# A nanobody against an archaeal OB domain

We start with a nanobody that rests all three CDR loops, and a little framework, against an OB domain-containing protein from a Thermoprotei archaeon.

Target: MDEILNFSKVFFPVYIRELLDSPIELEEGKPVLKIEVNNFIFRVRRIRVVAEVSDSREGSRWIDYTLQDGTGEIILRVWHNTSGTSTPLLELENIYIIFGFFKEFKGFRYISPIIVREYNRGDLEAWYQQIELTRKAILKTLTV

Starting nanobody: EVQLVESGGGLVQAGGSLRLSCVASGITLKNNLVAWYRQPPGNERDWVATIVLDVTFYADSVKGRFTVSRDNAKNTLYLQMNSLEPEDTATYYCWDKLNVIWGQGTLVTVSS

Predicted structure:
């Protein structure tokens, strides 16, 4: 029997595959991911990912960047009307840490950014360990 | 020298099984994100499976049939492929995200 934990108010570290494959529920009309971690369901809306930009496409209203982290690809959508945002133009083949919201529209899943910063490839091992350690710490508090 | 070497490919009948290996030298796979990709004849490389630390991910087309694993003592990545279908015919590559390197590939042919 899976226990459900709500992380919708924190920027939860995830892999892109989890954004692609996890079931969605609506909470006040907004999509919330149900990420399964060891028999527990983590409800996640705000996310952190570290990913490389592999492609970009500029449209009339937004720029779409393809992010990949080795588990999948997802679109980061940056709206052209971004006065007051801190999202710079992103460079192909560079790695970024992205804080944002998970979004879904008619089956199309994407990230809406809040903060985007450059990330060093040399820190990727530490990133993977941060994801694991965060999840292990949470799960440890839930077991007797 | 840094390299990844795949092995274990071959010809197999539909419904059969194969176990692929990817042996790393000059680098350590332990804490890396490592993945299997495949390239069907005349097509682009497709993602198959990823392992990062103890977490695994699979493409929908292989879920329940393929298992990725890593033996850190042998510095080796494995792909156990069961219930093979002709659509699984491809050259299989391992890939290491941290060092940005590919293996040379091993051919799997699944006959109907």
């Amino acid at each position: 029997m899976d226990e459900i934990l709500n992380f919708s108010k924190v920027f939860f570290p995830v892999y892109i595959r989890e954004l692609l494959d996890s079931p969605i529920e609506l909470e006040e009309g907004k999509p919330v991911l149900k990420i399964e971690v060891n028999n527990f369901i983590f409800r996640v809306r705000r996310i952190r990912v570290v990913a490389e930009v592999s492609d970009s496409r500029e449209g009339s209203r937004w720029i779409d960047y393809t992010l990949q982290d080795g588990t999948g690809e997802i679109i980061l959508r940056v709206w052209h009307n971004t006065s007051g945002t801190s999202t710079p133009l992103l460079e192909l083949e560079n790695i970024y840490i992205i804080f944002g919201f998970f979004k879904e529209f008619k089956g199309f899943r994407y990230i809406s950014p809040i903060i985007v910063r450059e990330y060093n490839r040399g820190d990727l091992e530490a990133w993977y360990q941060q994801i694991e350690l965060t999840r292990k710490a949470i799960l440890k508090t839930l077991t007797v | 020298e840094v390299q990844l070497v795949e092995s274990g490919g071959g010809l197999v009948q539909a419904g059969g099984s194969l176990r692929l290996s990817c042996v790393a030298s000059g680098i350590t796979l332990k804490n890396n994100l490592v993945a299997w990709y495949r390239q069907p004849p005349g097509n682009e490389r497709d993602w198959v499976a990823t392992i990062v630390l103890d977490v695994t991910f699979y493409a929908d087309s292989v879920k329940g049939r393929f298992t990725v694993s890593r033996d850190n003592a042998k510095n080796t990545l494995y792909l156990q492929m069961n219930s093979l279908e002709p659509e699984d015919t491809a050259t299989y590559y391992c890939w290491d995200k941290l060092n940005v390197i590919w293996g040379q590939g091993t051919l799997v042919t699944v006959s109907s």

Numbering runs sequentially along each chain, without an antibody scheme. The nanobody's L33, T50 and W95 gather around the target's loop residue G70. CDR2 also reaches the target helix carrying Y128 and E132, while CDR3 lies by the target's E52, R121 and L124. Every structure and binding effect here is computed, not measured.

## Trial 1: T50A and V52R

In CDR2, T50 hydrogen-bonds to the target's G70 backbone, and V52 touches its Y15 and Y128. With both substitutions, predicted binding is far weaker. No reliable pose emerges, so we can only suspect a lost hydrogen bond or a crowded arginine. We keep the starting design.

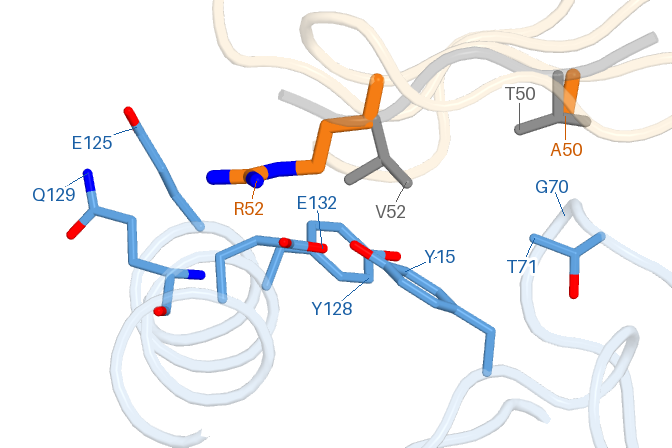
T50A and V52R, with old side chains gray, new ones orange and target residues, including Y15, G70 and Y128, blue. These views use one predicted model apiece and draw its polar contacts as dashes; some don't hold up in repeat predictions, and the text doesn't count them.

## Trial 2: K97Y and V100R

In CDR3, K97 forms a salt bridge with the target's E52, and V100 leans on its R121. Predicted affinity falls sharply. The variant cannot be placed with confidence, leaving no contacts to explain why.

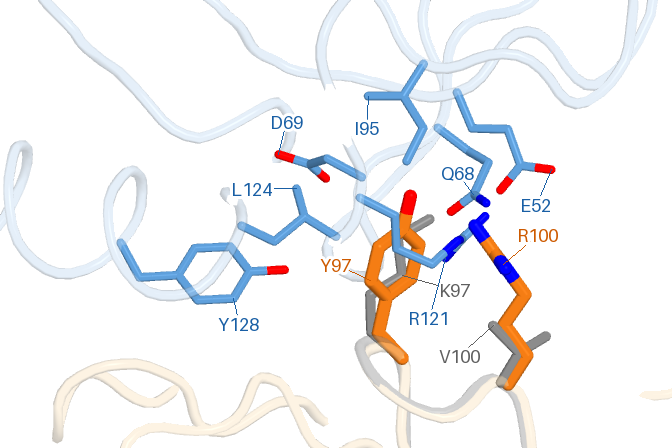
K97Y and V100R, overlaid on the earlier pose near target E52, R121 and L124.

## Trial 3: L53R and Y58R

In CDR2, L53 lies against the target's Y128, Q129 and E132, while Y58 makes no lasting contact. This pair greatly outperforms the start in silico and becomes the working design. R53 keeps those helix contacts and adds a salt bridge to E132. That is the likely benefit, since R58 stays unengaged, though neither substitution is tested alone.

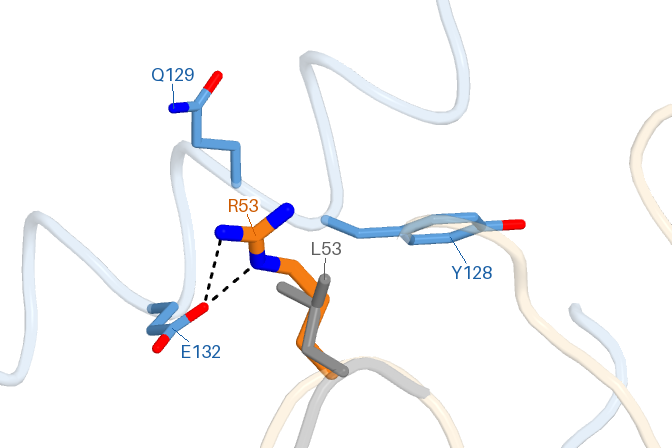
L53R beside target Y128, Q129 and E132.

## Trial 4: L33I and T50L

CDR1's L33 touches the target's G70 and Y128, and T50 bonds to the G70 backbone. The variant underperforms the working design in silico. I33 keeps the same partners, but L50 trades the hydrogen bond for contact with target T71, and K97 loses its backbone bond to target R121. Those missing bonds may explain the decline.

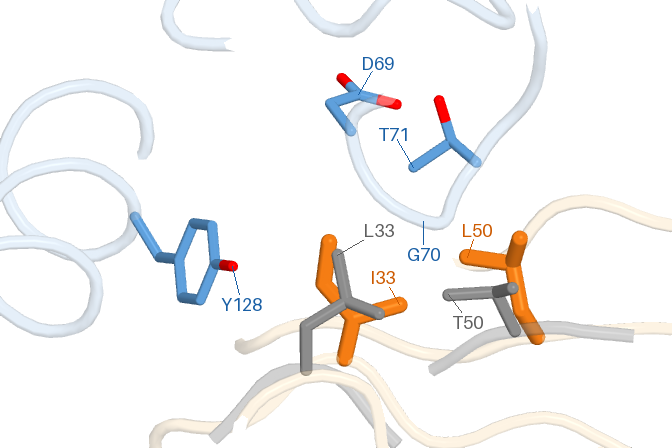
L33I and T50L near target G70, T71 and Y128.

## Trial 5: R53L and L98K

R53 bridges to the target's E132, and CDR3's L98 rests on its R121, L124 and E125. Predicted binding becomes much weaker. L53 now meets target D69 and L124, and K98 meets target T71 and G72. Such different partners suggest that the loops lose their placement along with the salt bridge.

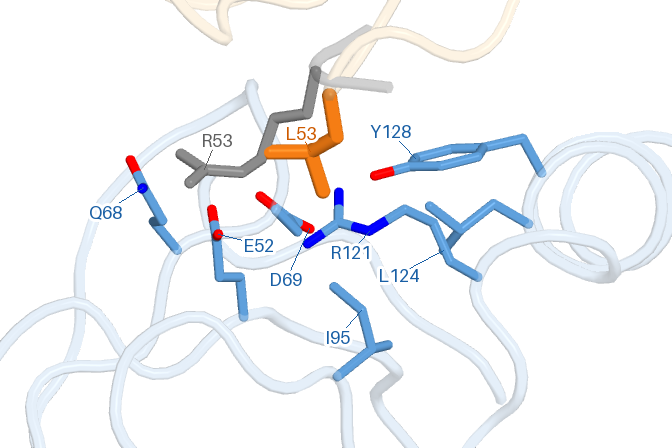
R53L near target D69 and L124, with the old binder overlaid on the new pose.

## Trial 6: V52W, V55E, W95N and V100E

V52 touches the target's Y15 and Y128, V55 grazes its Y15, W95 meets its G70, and V100 its R121. Predicted affinity falls. The nanobody docks differently: W52 lies on target residues 68–70, E55 pairs with target R121, N95 disengages, and E100 approaches the target's similarly charged D21. The new arrangement apparently fails to replace what is lost.

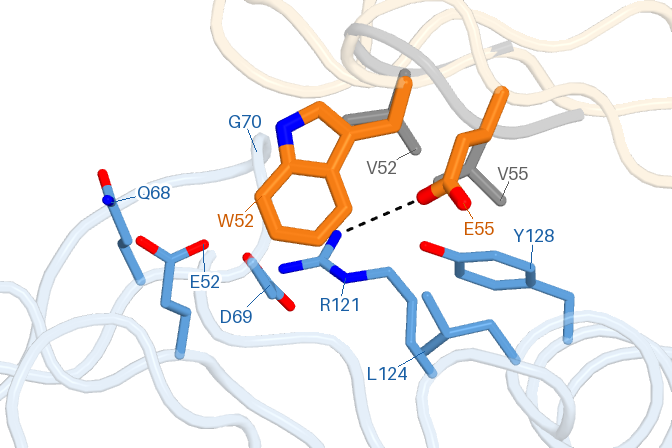
V52W and V55E near target Q68, G70 and R121, with the old binder overlaid on the new pose.

## Trial 7: L33F, T50V, D54E and V100P

L33 and T50 meet the target's G70, D54 sits against its E132, and V100 against its R121. The result is a steep fall in predicted affinity. The pose shifts, with F33 reaching target E52 and I95. V50 lacks the hydrogen bond, E54 still faces a like charge, P100 loses contact, and K97's salt bridge breaks. These costs probably outweigh the added packing.

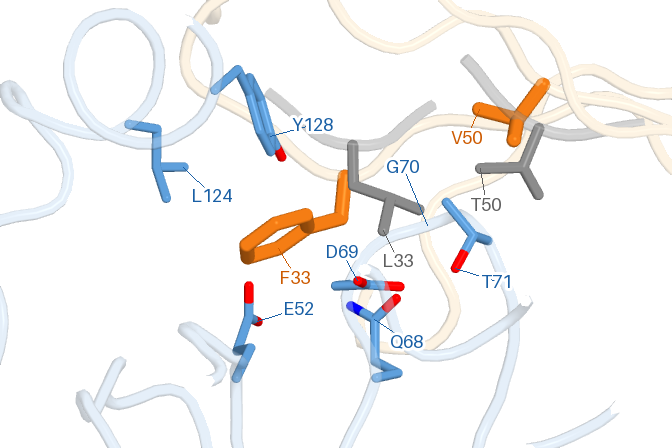
L33F and T50V near target E52, G70 and T71, with the old binder overlaid on the new pose.

## Trial 8: T50N and V55M

T50 bonds to the target's G70, while V55 only brushes its Y15. In silico, this variant underperforms badly. Without a dependable pose the cause is unclear, although asparagine may not reproduce threonine's compact hydrogen-bonding geometry.

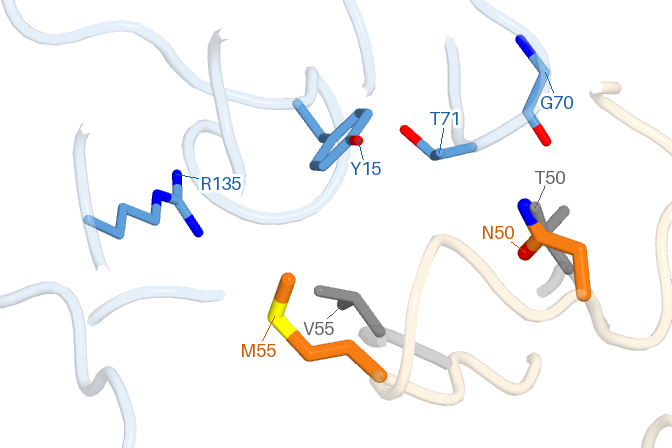
T50N and V55M, overlaid on the earlier pose near target Y15, G70 and T71.

## Trial 9: D54S, K97Y, L98K and V100R

D54 faces the target's like-charged E132. K97 pairs with target E52 but sits near the positive R121, which L98 and V100 both touch. Predicted binding is stronger, and all four substitutions enter the working design.

S54 hydrogen-bonds to target E132. Y97 bonds to the target backbone at E52 and Q68 and lies along residues 68–70. K98 forms a salt bridge with target E125, and R100 with target E52 and E93. Better charge matching plausibly helps. Notice that K97Y and V100R fare poorly in trial 2, so their value seems to depend on the accompanying substitutions.

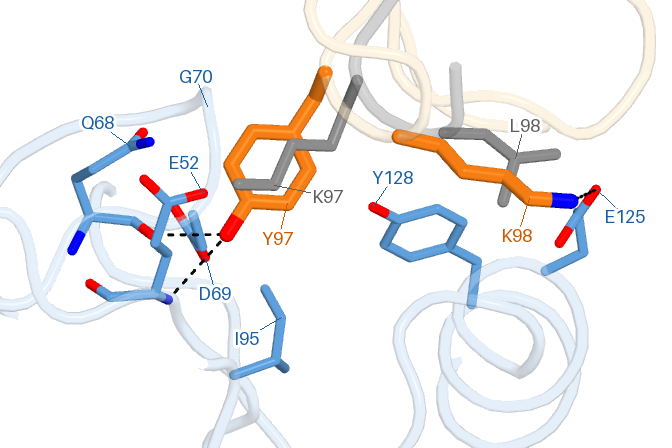
K97Y and L98K near target E52, Q68 and E125.

## Trial 10: F57Y and Y97K

CDR2's F57 covers the target's Y15, R17, E18 and T71, and Y97 holds its backbone at E52 and Q68. Predicted affinity drops a long way. Y57 gains a hydrogen bond to target E18, and K97 recovers the E52 salt bridge, but these apparently cannot replace Y97's ring packing and those two bonds.

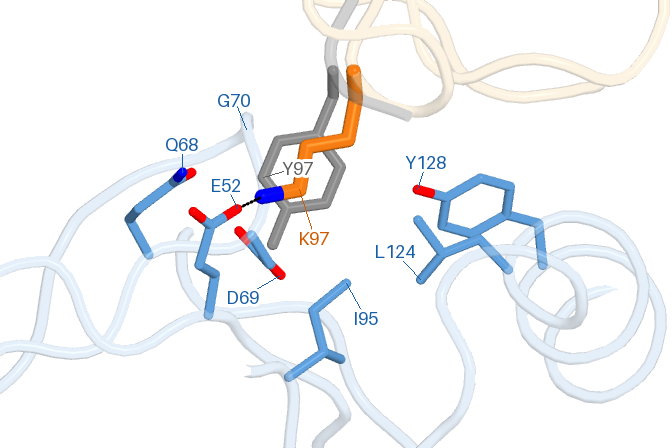
Y97K near target E52, Q68 and D69.

## Trial 11: R53V and Y97L

R53 pairs with the target's E132, while Y97 lies along its residues 68–70. With aliphatic replacements, predicted binding is far weaker. No trustworthy pose results, perhaps because two loops lose polar anchors at once.

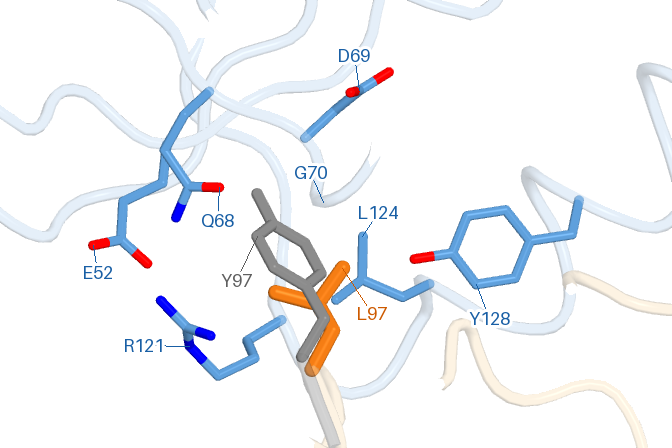
Y97L, overlaid on the earlier pose near target E52, Q68 and L124.

## Trial 12: Y97W and K98L

Y97 bonds to the target backbone, and K98 pairs with its E125. The variant underperforms in silico. W97 packs similarly and reaches target I95, but lacks the bonds to E52 and Q68. L98 touches target Y128 but cannot form the salt bridge. Hydrophobic contact seems a poor exchange for these polar interactions.

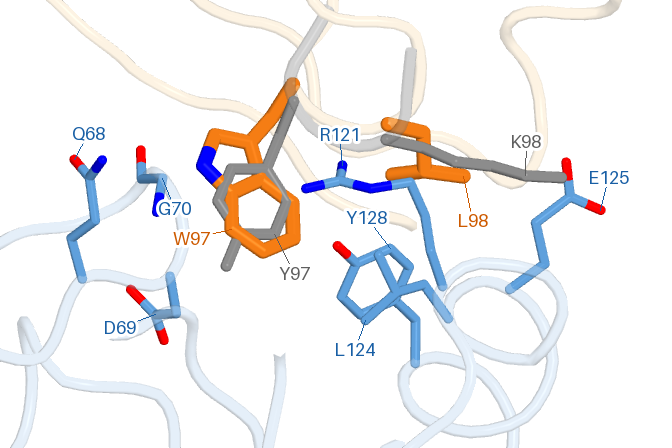
Y97W and K98L near target Q68, L124 and E125.

## Trial 13: F57H and R100L

F57 spans the target's Y15, R17, E18 and T71, and R100 bridges to its E52 and E93. We see much weaker predicted binding. Of those partners, H57 retains only R17 and T71, while L100 merely touches target R121. Reduced packing and lost charge pairing could both contribute.

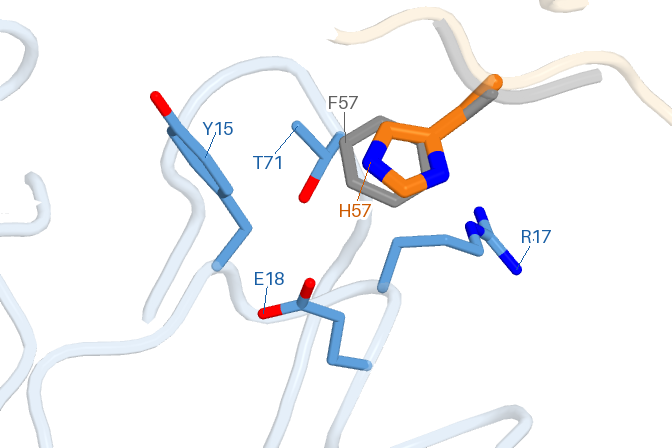
F57H near target Y15, R17, E18 and T71.

## Trial 14: R53W and R100Y

Both arginines engage target glutamates: R53 with E132, and R100 with E52 and E93. Predicted affinity falls steeply. The nanobody adopts another pose, with W53 by target E52 and I95, and Y100 on target R17. The salt bridges may therefore help set its orientation.

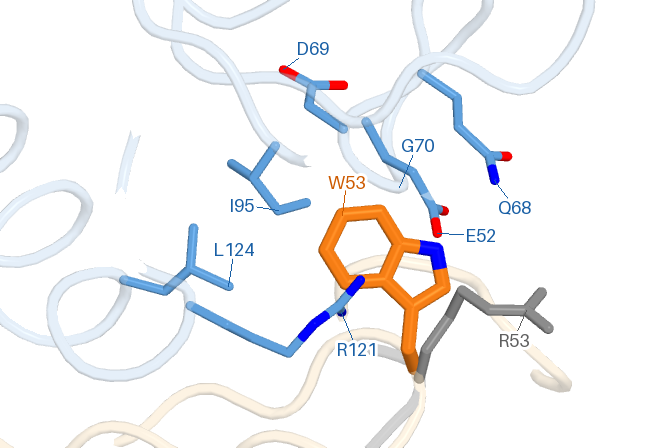
R53W near target E52, I95 and L124, with the old binder overlaid on the new pose.

## Trial 15: R53V, S54G, F57L and Y97I

R53 and S54 hold the target's E132, F57 covers its Y15 patch, and Y97 bonds to its backbone. This combination heavily underperforms in silico. Its placement is uncertain, so we can only infer that too many anchors disappear together.

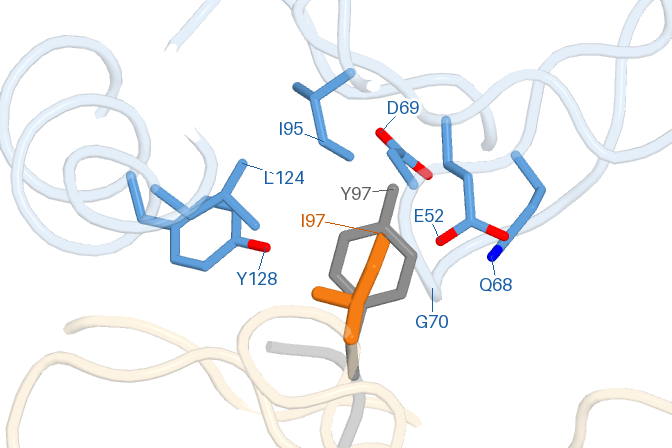
Y97I near target E52, Q68 and G70.

## What this target wants

The best design is that of trial 9, with far stronger predicted binding than the start and a confidently modelled interface. It carries L53R, D54S, Y58R, K97Y, L98K and V100R.

Final nanobody: EVQLVESGGGLVQAGGSLRLSCVASGITLKNNLVAWYRQPPGNERDWVATIVRSVTFRADSVKGRFTVSRDNAKNTLYLQMNSLEPEDTATYYCWDYKNRIWGQGTLVTVSS

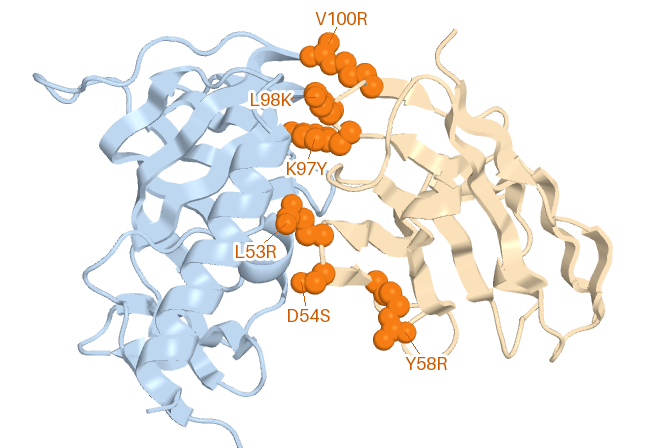
The final complex, with the target pale blue, the nanobody pale orange and substituted side chains as orange spheres.

The predictions favor positive side chains facing the target's glutamates: R53 for E132, K98 for E125, and R100 for E52 and E93. In that setting, they also favor a small, neutral hydrogen-bonding residue at binder position 54, and tyrosine at 97 to combine packing with bonds to the target backbone. The binder's T50 supplies a compact hydroxyl group at target G70, while its L33, V52, F57 and W95 provide hydrophobic contact.

They disfavor hydrophobic replacements for R53 or R100, bulky residues at binder position 52, and giving up T50, F57 or Y97. Because every trial combines substitutions, these preferences are best treated as a set rather than as independent rules.